Q: The target is DNA-3-methyladenine glycosylase II from Parvularcula.

Target sequence: MASILEETGPPRWRARPSGFPGLARIIVEQQLSVASANAILARVNEATDDLSPEGFLVLGEEGPRALGLSRPKIRYIRALAEQVTSGTFDFSDLGTLPEDEASAKLEALLGVGRWTAAVYLLFCEGRRDLWPKGDVALLAAHQMAGGSFGRADLKTFDSWAEEAYAPHRGTAAHILWGKIAFERGRAPL

Starting binder: MTLKEITLELLRWRRQQLPIDLKEELEEIAAKGSPNPEARAKRVIEYYERVFEGTEEWIRELEQ

Predicted starting complex, target first:
Amino acid sequence: MASILEETGPPRWRARPSGFPGLARIIVEQQLSVASANAILARVNEATDDLSPEGFLVLGEEGPRALGLSRPKIRYIRALAEQVTSGTFDFSDLGTLPEDEASAKLEALLGVGRWTAAVYLLFCEGRRDLWPKGDVALLAAHQMAGGSFGRADLKTFDSWAEEAYAPHRGTAAHILWGKIAFERGRAPL
Amino acid sequence: MTLKEITLELLRWRRQQLPIDLKEELEEIAAKGSPNPEARAKRVIEYYERVFEGTEEWIRELEQ
């Protein structure tokens, strides 16, 4: 871990809003390159006053298509915005829950799996000790740093990491994400 | 170094970096001609203040 930071430097911290804007941003980022996601988010933020739920709903179903969002992501984000504006889902309820319960509550949302929930809790809520299971980039970074887990070992790696990195699992995840970004010639984040 | 010690060093670095990142983000808001630059800047400032306070608290806990 320390040798990784000597090579890559610490991650550059950017504001990550909590709540609807934070989770919606992560949904936009799903399965996109950093460059593609940032281009879409710049247009979306401008059109919706920084991803307000009301601002997103005003765009209708067709407006976000013109900004570059896929139909599934539009469906996910609109459903979330409707739940937030109606009071059916309240992000403030997460702040008092343990990591597992907070993750389960987020995973009940349309288009939010374990990875998206973990990334939200780590980046937007600043949670300290949870592991984003299923992230092949974390495994790859671990291998590049001299780890013994192979590509086929993701579940075994995740189980090992959840124990080995506790109670600082968030720190370990951030360092490994920084490693893979450095090796791929991308800025940290 | 242990992962606890590494975490503490990263948090101390974050504490130093947060005001710099805040300044850069405020400059970007001013430069881009946002429709509501004052309101946007206020939300960003409040967010960075919460993160700074949380970082300070975490540092104190690890120093115990």

A: Every structure discussed here, and every gain, loss or tie, is computed rather than measured.

Q: What does T7S do in the binder's first helix?

A: It gives a better predicted binder. Serine keeps threonine's hydroxyl, and with it the hydrogen bond and snug fit to target T171, so the methyl group seems dispensable. Elsewhere, binder R14 gains a hydrogen bond to the backbone of target W13, while binder Y47 loses one to that of target R16. The local contacts alone don't explain the gain. This design becomes the template.

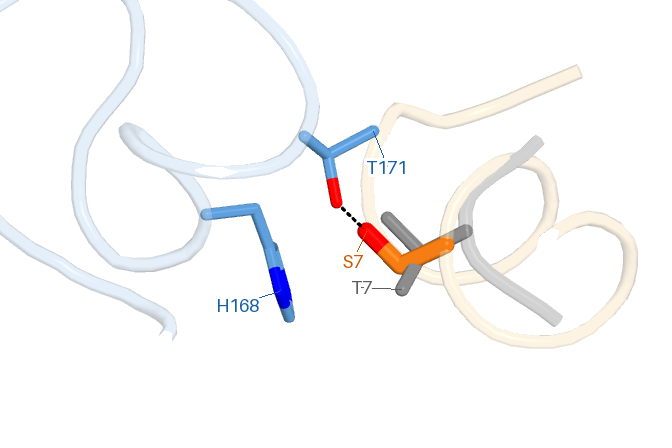
T7S beside target H168 and T171, with the old side chain in gray, the new one in orange and target residues in blue. Here and below, any dashes link polar atoms that lie close in one sampled model; the discussion ignores those that don't recur across predictions.

Q: What about W13H in the first helix together with Y47T in the second?

A: The predicted effect is positive. Binder W13 lies against target P10, P11 and R12, whereas histidine keeps only P10. Threonine at 47 covers the same target loop as tyrosine, A15, R16 and P17, and neighboring binder Y48 gains a hydrogen bond to the A15 backbone. Smaller side chains may let the helices settle better, but neither mutation can be credited alone. Both enter the template.

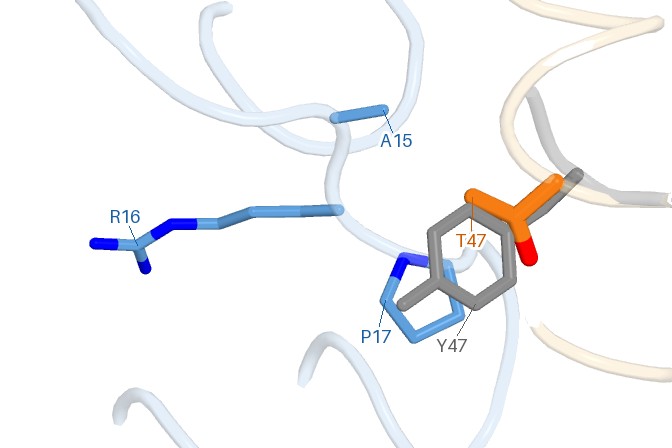
Y47T with target A15, R16 and P17.

Q: How does E25Q fare, further along the first helix?

A: Predicted binding is about the same. Binder E25 forms a salt bridge with target R14, which the neutral glutamine only grazes. Binder D21 and E28 also lose salt bridges, to target R12 and R14 respectively. Such surface charge pairs compete with water, which may be why they count for little. The template keeps E25.

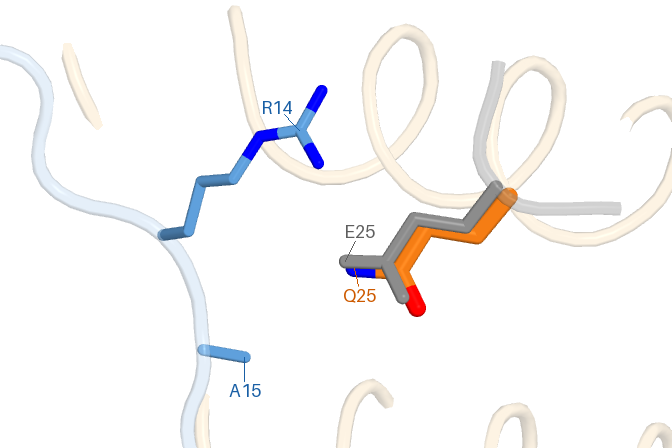
E25Q near target R14 and A15.

Q: And next door, E24N?

A: The computed effect is neutral. Binder E24 pairs with target R12 and R14, while the shorter, uncharged asparagine makes no lasting contact. Nearby acidic binder residues may be enough to complement these arginines. The template is unchanged.

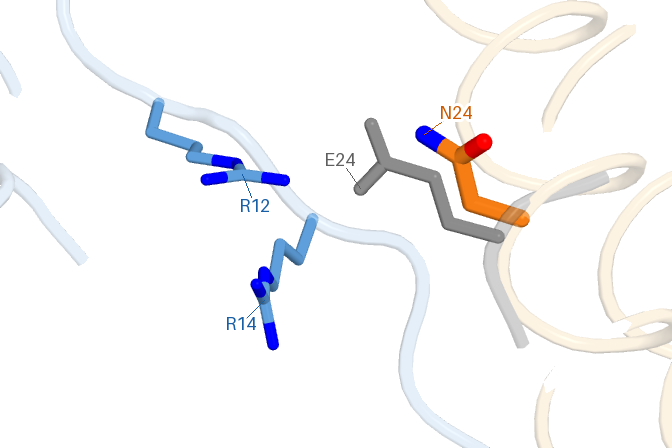
E24N with target R12 and R14.

Q: What happens with R50Q in the second helix?

A: It is expected to leave affinity much as it is. Binder R50 hydrogen-bonds to the backbone of target R16 and C124; glutamine merely brushes target S18. Those bonds look useful but apparently add little overall, and the mutation is not kept.

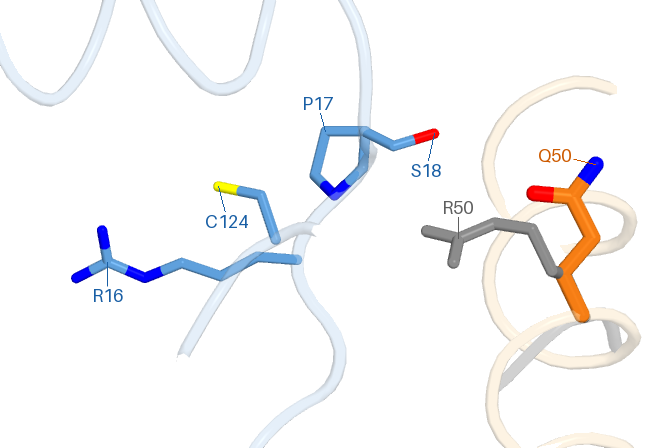
R50Q among target R16, P17, S18 and C124.

Q: And R40M, early in the same helix?

A: That is computed to be unfavorable. Binder R40 forms a salt bridge with target D50 and hydrogen-bonds to the backbone of target N45 and E46. Methionine is long and flexible but has no charge or hydrogen-bond donor, and it finds no stable partner. This acidic patch seems to need arginine's polar tip, so R40 stays.

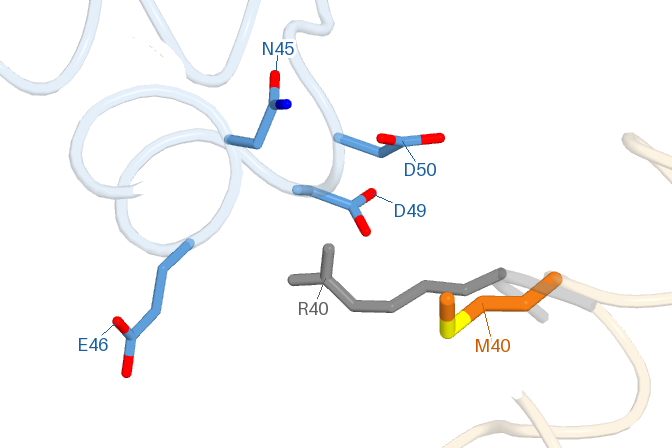
R40M facing target N45, E46, D49 and D50.

Q: Back at position 50, what does R50S do?

A: The prediction hardly moves. Serine makes no persistent contact, giving up the bonds to target R16 and C124, while binder E57 picks up a salt bridge with target R128. As with glutamine, the interface appears to cope without this arginine. The template stands.

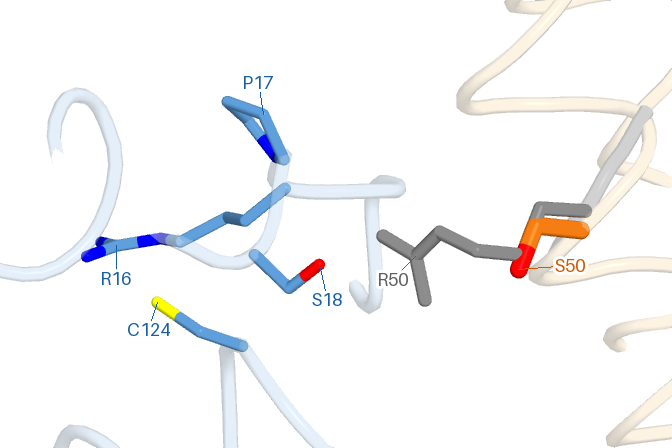
R50S with target R16, P17, S18 and C124.

Q: What about K32F, toward the end of the first helix?

A: It is neither a better nor a poorer predicted binder. Binder K32 only skims target A42, and phenylalanine settles against nothing on the target. A hydrophobic ring presumably needs a surface to bury itself against, so there is no reason to adopt it.

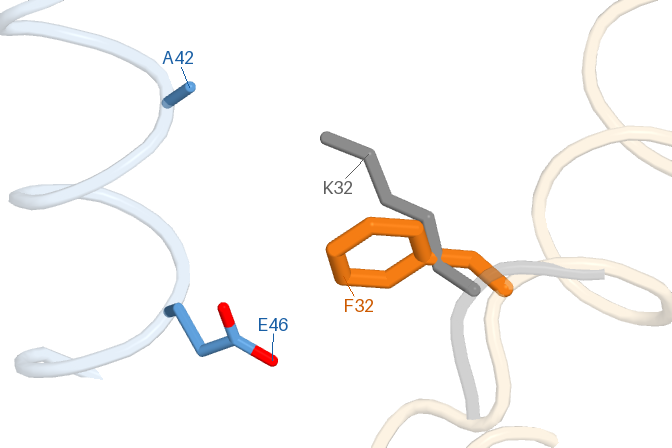
K32F near target A42 and E46.

Q: How does E57A do, late in the second helix?

A: No real change in affinity is expected. Glutamate and alanine alike make only glancing contact with target R128, so there seems to be little to lose by removing the charge. The template retains E57.

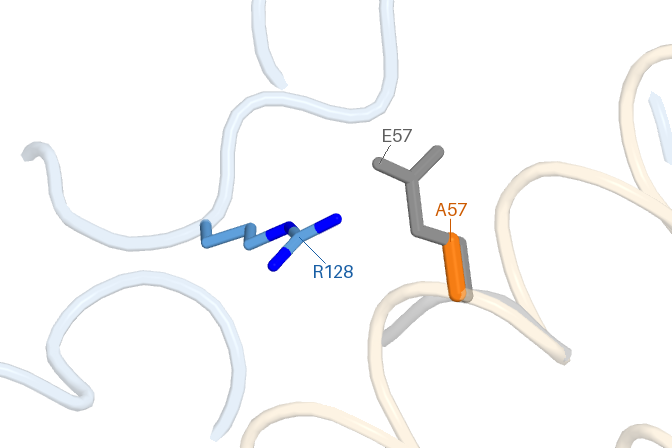
E57A beside target R128.

Q: What if T47G and W58D are combined in that helix?

A: The design is a far poorer predicted binder. Glycine gives up threonine's fit against target A15, R16 and P17, and just grazes S18. Aspartate at 58 stays against target R128 and adds a salt bridge to it, but the binder shifts position, and its D21 and E24 lose their pairing with target R12. Glycine removes a side chain and tends to weaken helices, making it a plausible cause, though the effects can't be separated. Neither mutation is kept.

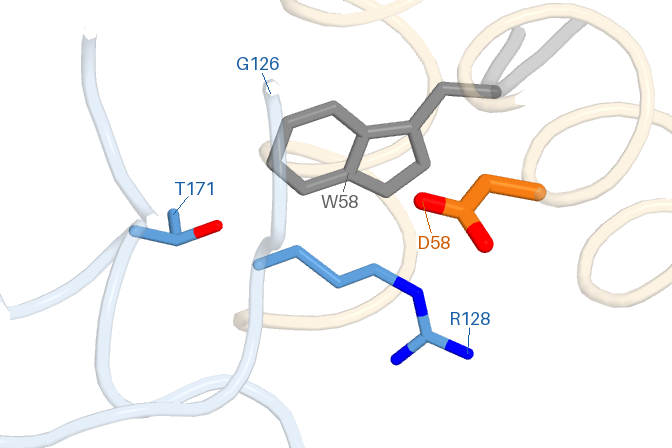
W58D with target G126, R128 and T171.

Q: And Q17L in the first helix with T47W?

A: The predicted effect is strongly negative. Binder Q17 rests against target R12, a contact leucine fails to hold. Tryptophan at 47 makes only faint contact with target A15, and binder Y48 and R50 lose their hydrogen bonds to the backbone of target A15 and R16. The ring may fit this loop badly, but this design alone can't assign blame. The template stays as it is.

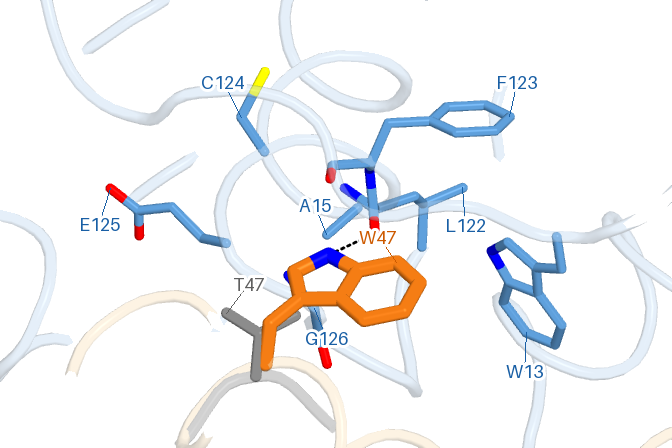
T47W, with the old binder laid onto the new pose, near target W13, A15 and L122 through G126.

Q: What does E24T do?

A: Its predicted effect is negligible. Threonine loses the glutamate's salt bridges to target R12 and R14, retaining only a light touch on the latter. That agrees with the asparagine result: the charge at binder position 24 appears optional. The mutation is not carried forward.

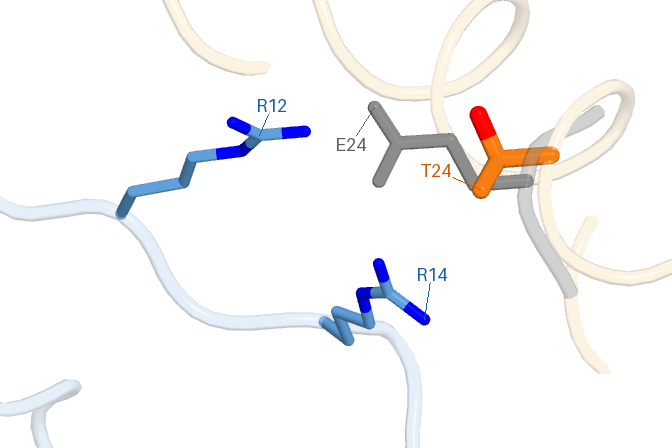
E24T next to target R12 and R14.

Q: What about K4R with S7N, near the binder's N-terminus?

A: Together they are computed to be neutral. Arginine lies against target H168 as lysine does. Asparagine preserves serine's hydrogen bond to target T171 and adds one to H168, while binder D21 and E25 lose close contact with target R14. An extra hydrogen bond need not bring a net gain, and the template keeps K4 and S7.

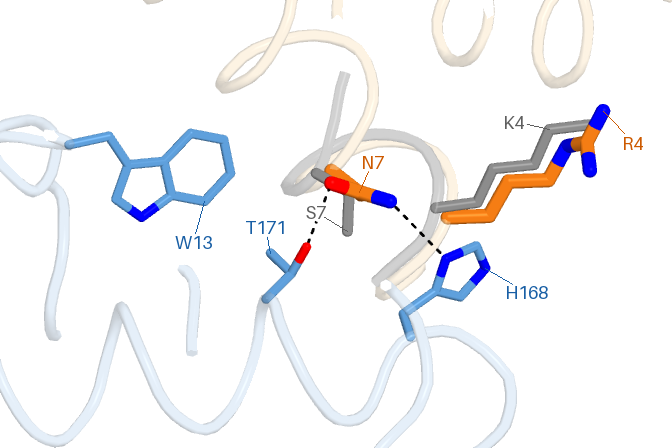
S7N and K4R with target W13, H168 and T171.

Q: And T47W by itself?

A: It is expected to reduce affinity sharply. Tryptophan leaves target R16 and P17 and lies against target R14, A15, F123, E125 and G126, hydrogen-bonding to the F123 backbone. The binder moves, and its R40 no longer sits closely against target D50. Since tyrosine fits here in the starting design, the trouble is probably the broader double ring, not aromatic character itself. This mutation alone could account for the poor result with Q17L. T47 stays.

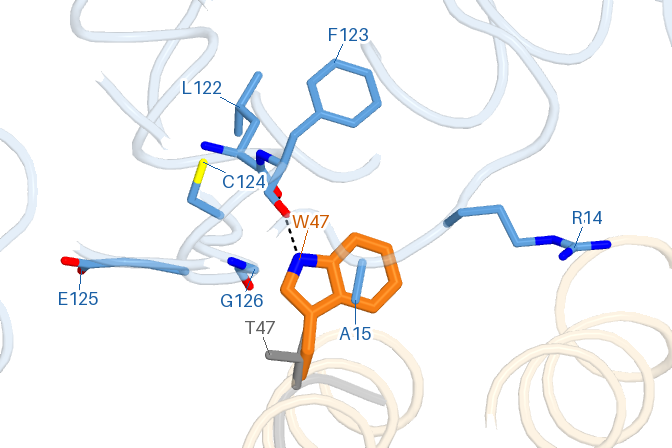
T47W, with the old binder laid onto the new pose, among target R14, A15 and L122 through G126.

Q: How does R40V fare?

A: It makes a poorer predicted binder. Valine scarcely reaches target D50 and can't replace the salt bridge or the backbone hydrogen bonds to target N45 and E46. Long and short nonpolar replacements both lose ground, which suggests that arginine's charge and hydrogen bonding matter here. The template keeps R40.

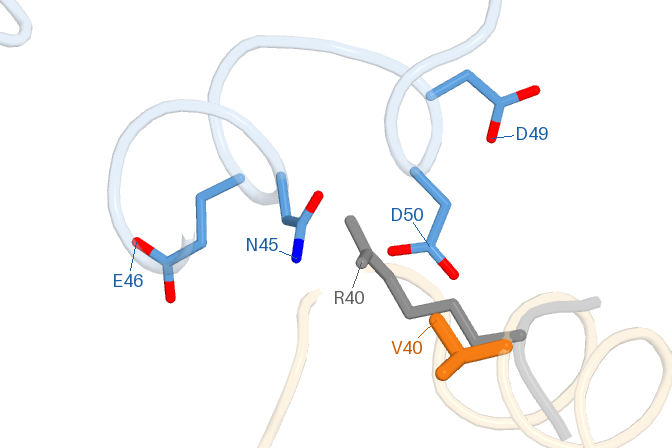
R40V opposite target N45, E46, D49 and D50.

Q: What about R14M in the binder's first helix?

A: It is computed to be highly unfavorable. Binder R14 lies against target W13 and hydrogen-bonds to its backbone. With methionine, the binder can't be placed reliably on the target, so there are no new contacts to interpret. The arginine probably anchors this helix through polar interactions that methionine can't supply, and it is retained.

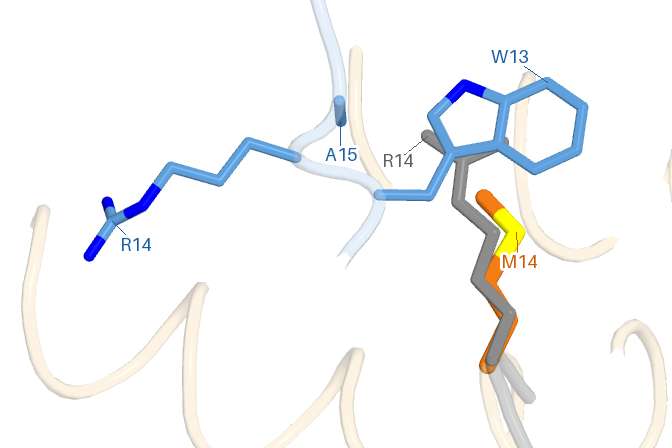
Binder mutation R14M with target W13, R14 and A15.

Q: And W58Q in the second helix?

A: This one is expected to enhance affinity. Glutamine keeps tryptophan's contact with target R128 and adds a hydrogen bond to the backbone of target G126. Binder L11 now meets R128 too, and binder L10 gains contact with target L5 and P10, although binder E61 loses its salt bridge to R128. A slimmer, neutral amide may suit this loop by reaching its backbone and leaving room for close packing. It joins the template.

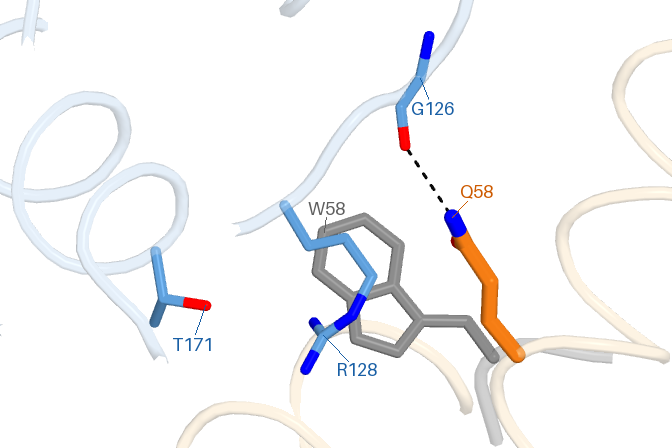
W58Q with target G126, R128 and T171.

Q: Which design is best overall?

A: The one carrying T7S, W13H, Y47T and W58Q. It is a far better predicted binder than the start, and its interface is modelled with confidence.

Final binder: MTLKEISLELLRHRRQQLPIDLKEELEEIAAKGSPNPEARAKRVIETYERVFEGTEEQIRELEQ

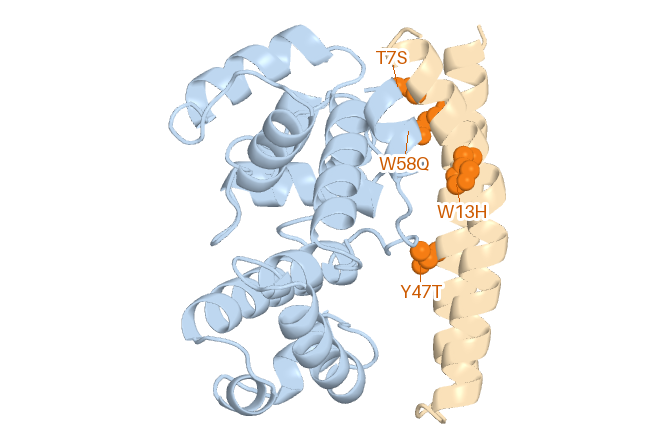
The whole final complex, with the target in pale blue, the binder in pale orange and side chains that differ from the start as orange spheres.

Q: What does this target want from a binder?

A: The predictions favor keeping arginine at binder position 14, against target W13, and at 40, against target D50 and the nearby backbone. They favor a small hydrogen-bonding residue such as serine at 7 for target T171, and glutamine at 58 for target G126 and R128. Threonine at 47 suits the target's A15 to P17 loop, though its benefit appears only alongside histidine at 13.

In the final model, binder L3, I6 and L10 supply hydrophobic contacts to the target's N-terminal stretch and the region from Y165 to I175. Binder R43 pairs with target D49 and D50, and binder Y48 hydrogen-bonds to the target's A15 backbone. These residues are never varied, so their importance is inferred from structure alone.

Binder positions 24, 25, 32, 50 and 57 tolerate the substitutions tried, one at a time, without gaining from them. The predictions argue against nonpolar replacements at 14 or 40, tryptophan at 47, and glycine at 47 combined with aspartate at 58. Above all, they favor side chains that fit the existing pose, since new contacts don't make up for the losses in designs where the binder shifts.